# Antibody Fv substitutions against a bacterial plasmid stabilization protein

Target, a bacterial plasmid stabilization protein: MKKVIFLPQAEQEMNQAAIFYDKHRQGLGREFLSMIKKGTDAISINPISYPIQRNGIRRILVGRFPYGIMYCDEEEQIVVIAVMHLHRAPDYWIHRVSEQASEYR

Starting Fv, numbered sequentially along each chain: VH: EVQLVESGGGLVQPGGSLRLSCAASEFTIDDYMMSWVRQAPGKGLEWVSVIDPADEISYADSVKGRFTISRDNSKNTLYLQMNSLRAEDTGVYYCARQERMGLDYWGQGTLVTVSS VL: DIQMTQSPSSLSASVGDRVTITCQASQDIISNLNWYQQKPGKAPKLLIFDAGRLATGVPSRFSASGSGTDFTFTISSLQPEDIATYYCHQTVSLPYTFGQGTRLEIK

This is the structural model for those sequences.
């Protein structure tokens, strides 16, 4: 199983969504985070099982919420690029991939 | 087994109103995205409206201002209030559950006919 | 709004034939595309989601591929029970939109 890490922007997106859902209904944010956890567990076990979207970045859909987990499958780890609300522009996260690649060179 | 059962369809004159109901069983409707989709006789599918677990709602432009989606969680029931009905609103109305952005369970539909 | 165009609008094939239906989006929808089967007088049934993932219980003769704007749905060996109208459906942005449908008949 590969270690899963979140970019700061992805972690912020996840936390903001959980806060939003909790404000609507007590405990809904915890249910959202549970679905995120199920998604990250699934990709840690078989990271190539989910479709490539762009630039080698894959997406797993988050159950009953309108969210996807955008991730990169690297040699030693999995990097979550975005926790994306699916009604946003489908490629807003693409610049995060370029920034990460620059950091590791 | 997940089931969705629509009711409330019927014959109505232009300008009239109907309220459609969709009773859900084996899952809780406020935990899922729920959509209404309609189909005019002999035509394709048209998405009408969606409500998500946070009560965010969207409508097709053709029904905005005339239709209202809602739910009663104590009855586990989704509603579509249709006002100012027009002939072009005629069709079979389906409710559907959405998971992983697919409409994975559908009701059998209820027929709405708008004519003089 | 994103327009979805299916080809062909109707098609006749024999049992055992390979059947291919295409769907073209008016703008990039990445892989946010579903396929449904609707038999006469029945509600639609989800066959494929996320451009190519089979829904639970769907036979392996159904497959799909594509990304971006061009998508393909395939029945590898047509069976009598596959007579239906097939719809593609995008969920990348509201309003969600369907293709106009492809009616499949037996020769």

Nothing was measured in a laboratory; all structures and effects came from computational prediction.

## The heavy-chain loops

Heavy R100N, in CDR-H3, was predicted to stabilize the complex. Arginine had rested against target L61 and G63, with a hydrogen bond between its backbone and that of G63. Asparagine kept that bond and the L61 contact, and its short amide side chain also bonded to the G63 backbone, probably anchoring the loop better. This candidate became the running best.

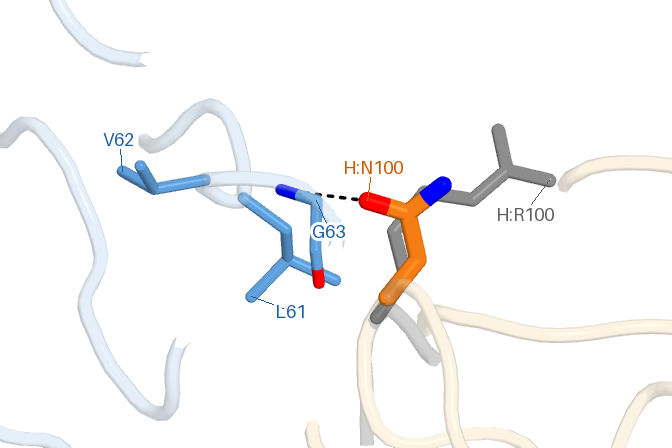
Heavy R100N beside target L61, V62 and G63, with the old side chain gray, the new one orange and target residues blue. Here and below, any dashes link polar atoms that lie close in one sampled model; the description keeps to bonds found in a majority of the models.

Heavy D52S/A54S, in CDR-H2, ranked far lower. Heavy D52 had only grazed target P66, while heavy A54 had nestled against target F20, Y21 and H24. The new complex could not be modelled reliably, so neither serine could be singled out.

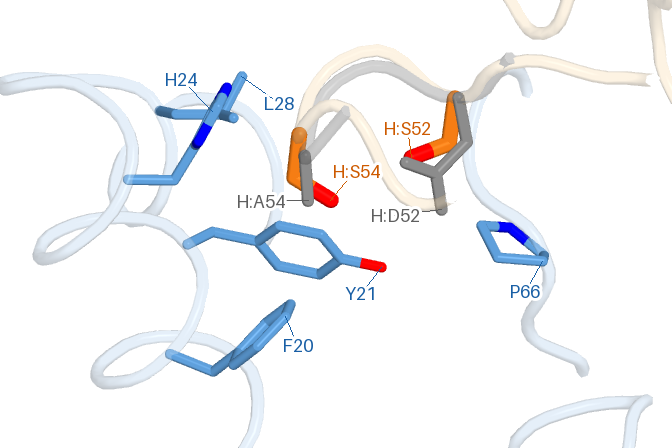
Heavy D52S/A54S near target F20, Y21, H24 and P66.

Heavy N100A was predicted to bind much more weakly. Alanine still touched target L61, but all hydrogen bonding from this position to target G63 disappeared. A methyl group cannot replace the amide, which suggested that polar anchoring mattered more than simply being smaller than arginine.

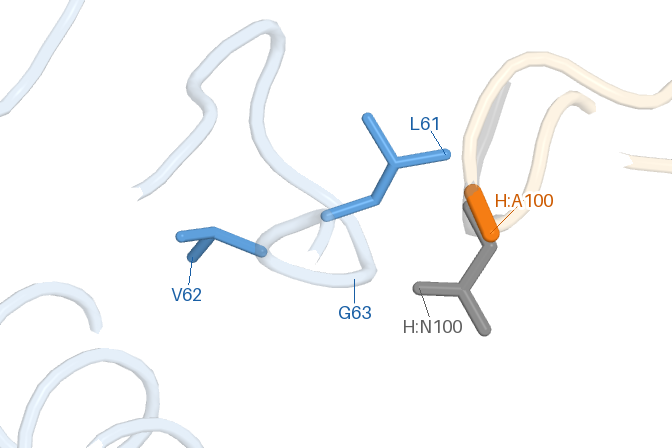
Heavy N100A beside target L61, V62 and G63.

With heavy E56R, in CDR-H2, the modelled interaction got much weaker. Like glutamate, arginine lay against target F20, and it added hydrogen bonds to target Y21 and H85. Those contacts did not explain the decline, though positive charge may be unwelcome on this arginine-rich target face.

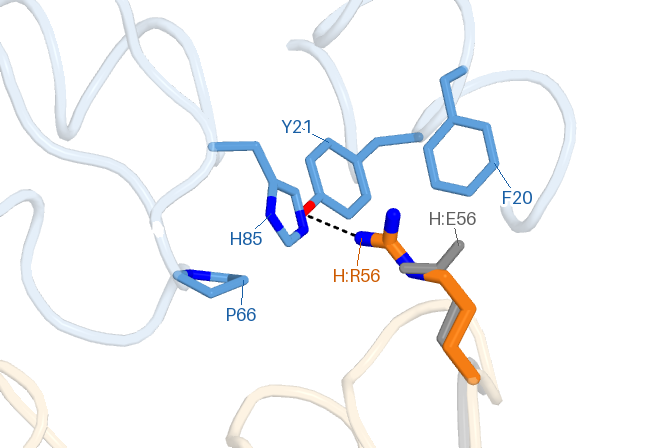
Heavy E56R near target F20, Y21 and H85.

Heavy D30N, in CDR-H1, left predicted binding about the same. Aspartate had formed a salt bridge and a backbone hydrogen bond with target R25, whereas neutral asparagine only brushed it. That pairing appeared dispensable, but the running best retained aspartate.

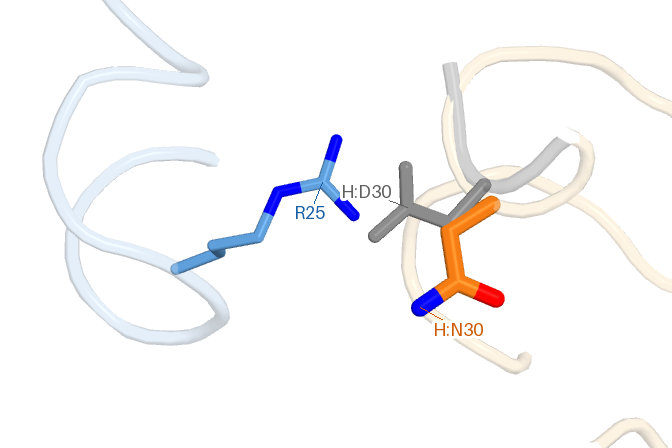
Heavy D30N beside target R25.

## The light chain and CDR-H2

Light F49R/Y96L was predicted to impair binding. Light F49, in the framework, had only skimmed target L61, while light Y96, in CDR-L3, had leaned on target H87 and hydrogen-bonded to it. Neither replacement held a lasting contact, and light S31 lost its bonds to target Q53 and R59. Removing the tyrosine's ring and hydroxyl was a plausible cause, although it was not tested alone.

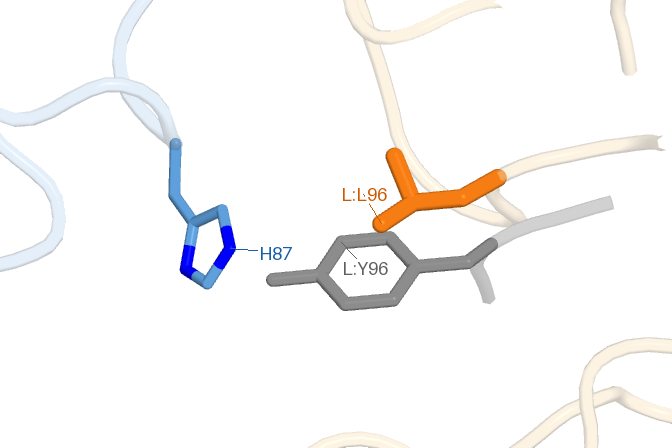
Light Y96L beside target H87.

Heavy A54Y combined with light R53V ranked far lower. The alanine had fitted against target F20, Y21 and H24, and the CDR-L2 arginine had touched target Y50 and bonded to the target S49 backbone. No dependable binding arrangement emerged. Tyrosine might have crowded the aromatic patch, and valine lacks arginine's bonding group, but their effects could not be separated.

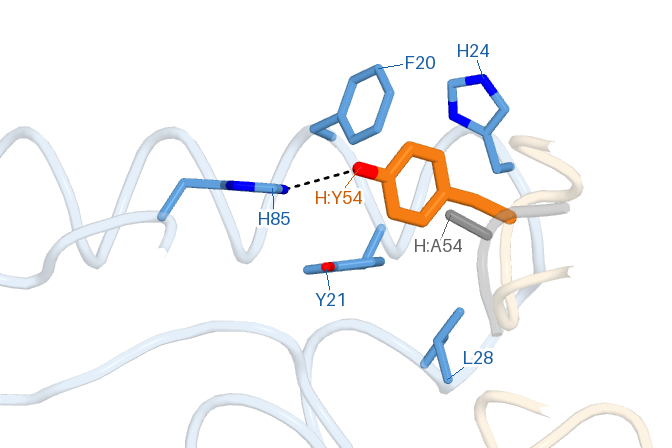
Heavy A54Y near target F20, Y21 and H24.

Heavy A54Q was predicted to destabilize the complex. Glutamine kept alanine's neighbors, target F20, Y21 and H24, and formed hydrogen bonds with Y21 and H24. The additional bonding brought no benefit. Together with the serine and tyrosine candidates, this suggested that the site suited a small nonpolar side chain.

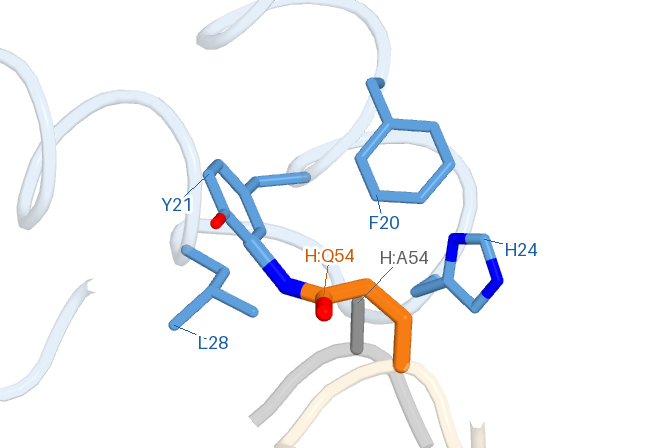
Heavy A54Q near target F20, Y21 and H24.

## CDR-H1 and the CDR3 loops

The modelled interaction got weaker with heavy D31G and light T91Q. Heavy D31 had formed a salt bridge with target R25 and lain against target R64, albeit near the like-charged target E31. Glycine kept only the backbone bond to R64. In CDR-L3, glutamine gave up threonine's marginal contact with target H87. The bond from the heavy N100 side chain to target G63 also vanished, so the damage may have spread beyond either substitution.

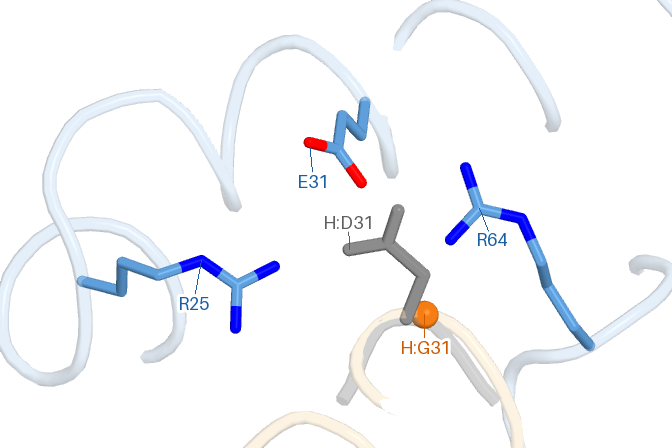
Heavy D31G near target R25, E31 and R64.

Heavy Y32F with light T91R was predicted to impair binding severely. Phenylalanine preserved tyrosine's contact with target R64, and the new arginine scarcely reached target L61. Elsewhere, heavy N100 again lost its side-chain bond to target G63, and heavy M101 left target L86. Both candidates that enlarged light T91 had disturbed CDR-H3, hinting at limited room, but each carried a second substitution.

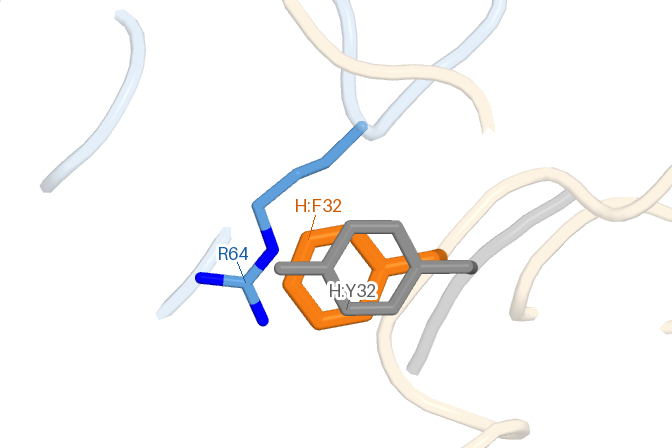
Heavy Y32F beside target R64.

Heavy M33G made no clear difference to the ranking and was not kept. Methionine's contact with target P66 gave way to a faint one with target R64, while light R53 gained a hydrogen bond to target S49. The P66 contact seemed to contribute little, or its loss was offset.

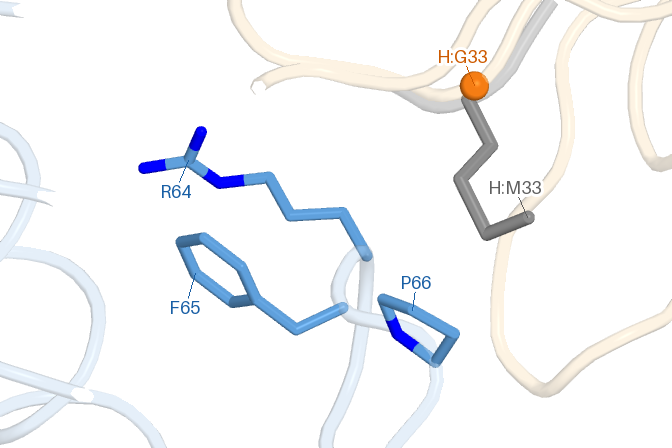
Heavy M33G near target R64, F65 and P66.

Predicted binding held steady with light L94V, in CDR-L3. Leucine had sat against target H87, which the shorter valine hardly reached. The leucine contact therefore looked modest in value, and the running best stayed unchanged.

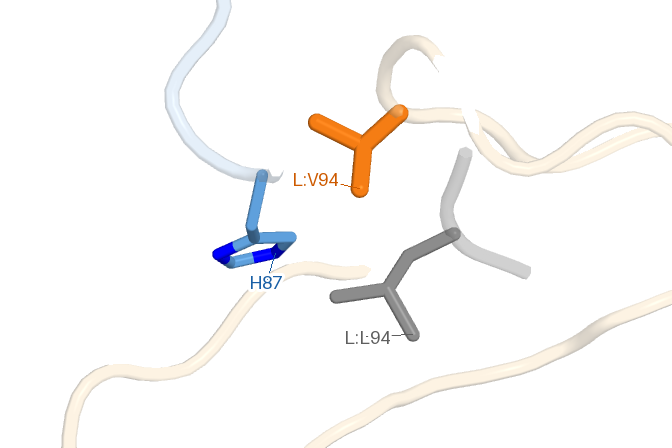
Light L94V beside target H87.

Heavy D30H/M101H ranked far lower. It replaced the aspartate paired with target R25 and the CDR-H3 methionine lying against target P66 and L86, and the resulting model was too uncertain to read contacts from. Since heavy D30N had been tolerated, suspicion fell on placing a polar ring in methionine's hydrophobic site, though this was not isolated.

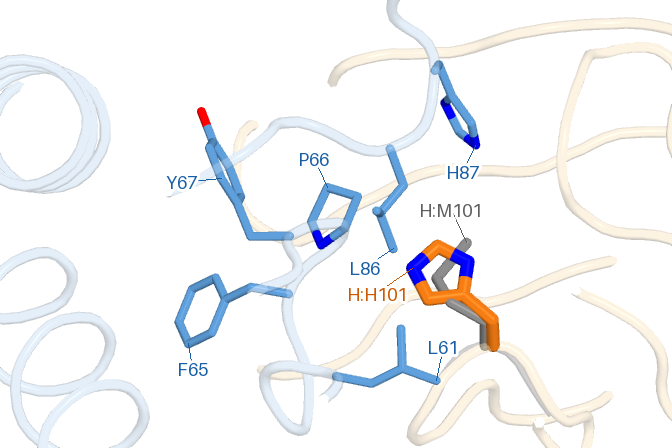
Heavy M101H near target F65, P66, L86 and H87.

## Around target L28 and G63

Heavy P53I, in CDR-H2, was predicted to bind more tightly. Proline had touched target L28 and F65. Isoleucine kept these contacts, reached target R64 and made a backbone hydrogen bond to target H24, although heavy D31 no longer lay against R64. The branched hydrocarbon probably filled this largely nonpolar site better. It joined heavy R100N in the running best.

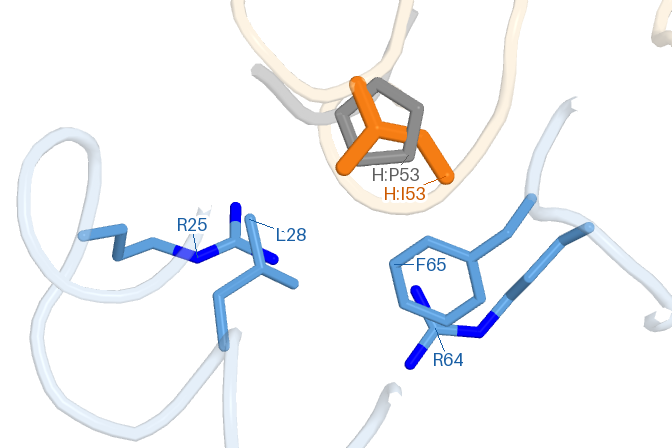
Heavy P53I among target R25, L28, R64 and F65.

Heavy D30E/N100M was predicted to destabilize the complex. Glutamate preserved the pairing with target R25 and lay closer along it. Methionine touched target L61 and G63 and kept the backbone-to-backbone bond, but could not supply asparagine's side-chain bond. That loss was the likelier cause, since arginine and alanine had also lacked this bond and fared worse than asparagine.

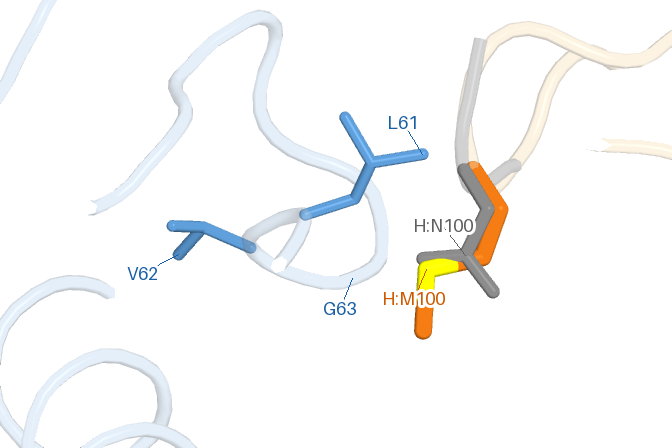
Heavy N100M beside target L61, V62 and G63.

## Around target H87 and the arginines

With light V92L/L94F, both in CDR-L3, the modelled interaction got much stronger. In the running best, light V92 had made only glancing contact with target L86 and H87; leucine settled against target P90. Phenylalanine took over the H87 contact of light L94, while light Y96 stopped leaning on H87 but kept its hydrogen bond. Larger nonpolar groups may have covered this target loop better, though neither substitution could take the credit alone. Both entered the running best.

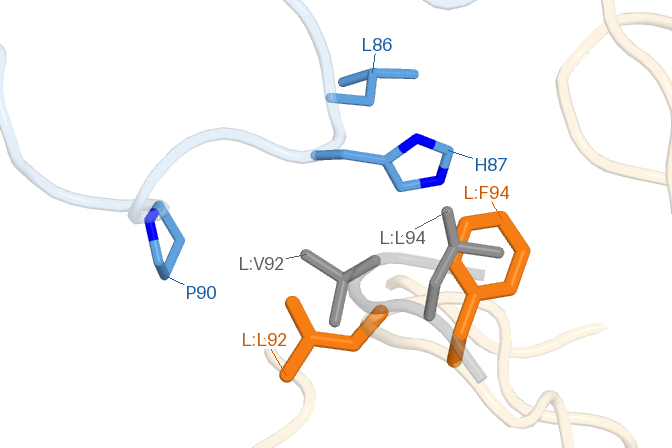
Light V92L/L94F near target L86, H87 and P90.

Heavy D30E alone left the predicted stability essentially unchanged and was not adopted. Glutamate retained aspartate's salt bridge and backbone bond to target R25, and its extra contact along that arginine brought no evident gain. This further implicated methionine in the heavy D30E/N100M result.

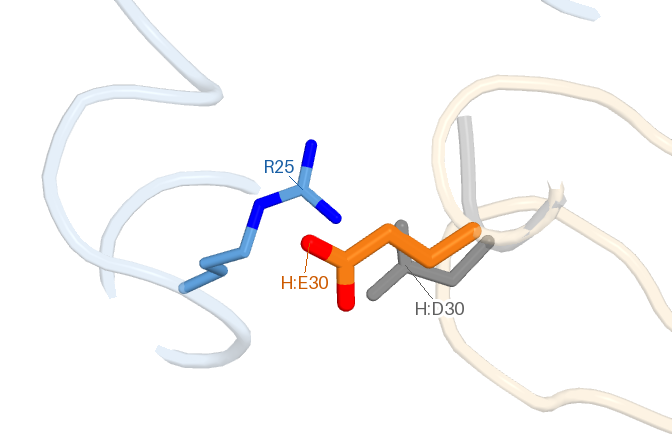
Heavy D30E beside target R25.

Light D50V, in CDR-L2, was predicted to bind more weakly. Aspartate had touched target P51 and L61 and formed a salt bridge with target R59. Valine kept only the L61 contact, and light S31 also lost its bond to R59. The carboxylate probably helped organize the polar contacts around that arginine.

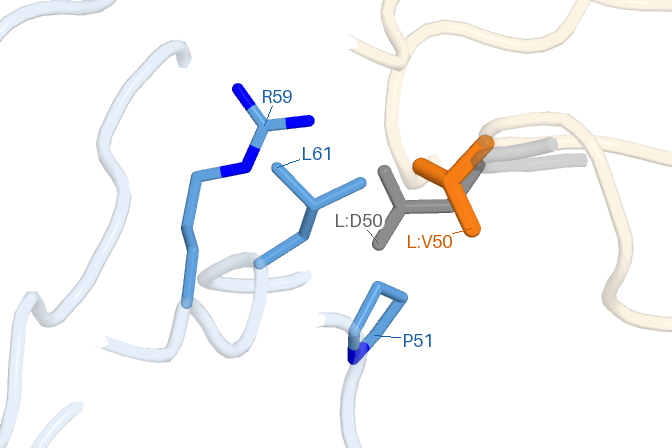
Light D50V near target P51, R59 and L61.

## What the target favors

The overall best design carried heavy P53I/R100N and light V92L/L94F. It ranked far higher than the start, with a confidently modelled interface.

Final Fv: VH: EVQLVESGGGLVQPGGSLRLSCAASEFTIDDYMMSWVRQAPGKGLEWVSVIDIADEISYADSVKGRFTISRDNSKNTLYLQMNSLRAEDTGVYYCARQENMGLDYWGQGTLVTVSS VL: DIQMTQSPSSLSASVGDRVTITCQASQDIISNLNWYQQKPGKAPKLLIFDAGRLATGVPSRFSASGSGTDFTFTISSLQPEDIATYYCHQTLSFPYTFGQGTRLEIK

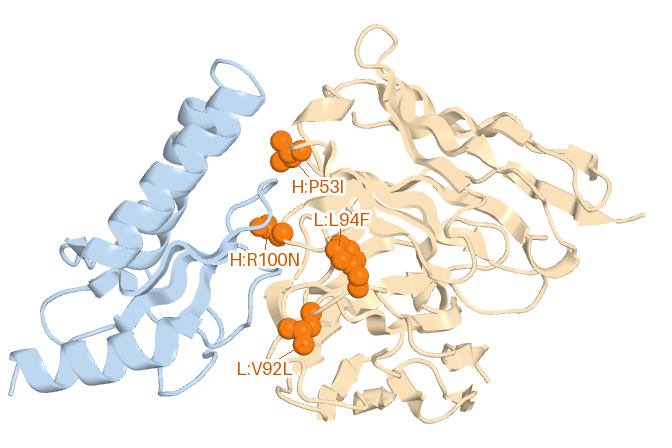
The whole final complex, with the target pale blue, the Fv pale orange and side chains that differ from the start shown as orange spheres.

The predictions favored a short amide at heavy 100 to bond with the target G63 backbone, a branched hydrophobe at heavy 53 against target L28 and F65, and an acid at light 50 facing target R59. They also favored leucine at light 92 and phenylalanine at light 94, as a pair, over target P90 and H87. Alanine remained the preferred residue at heavy 54, beside target F20.

Evidence from paired substitutions gave weaker support for keeping heavy D31 between target R25 and R64, heavy M101 against target L86, light Y96 bonded to target H87, and the compact light T91. Heavy 30 tolerated asparagine or glutamate, and heavy 33 tolerated glycine.

The predictions argued against nonpolar replacements at heavy 100 or light 50, larger or more polar residues at heavy 54, and arginine at heavy 56. At those last two positions, new hydrogen bonds accompanied weaker predicted binding, so an added bond alone was no guide to a better design.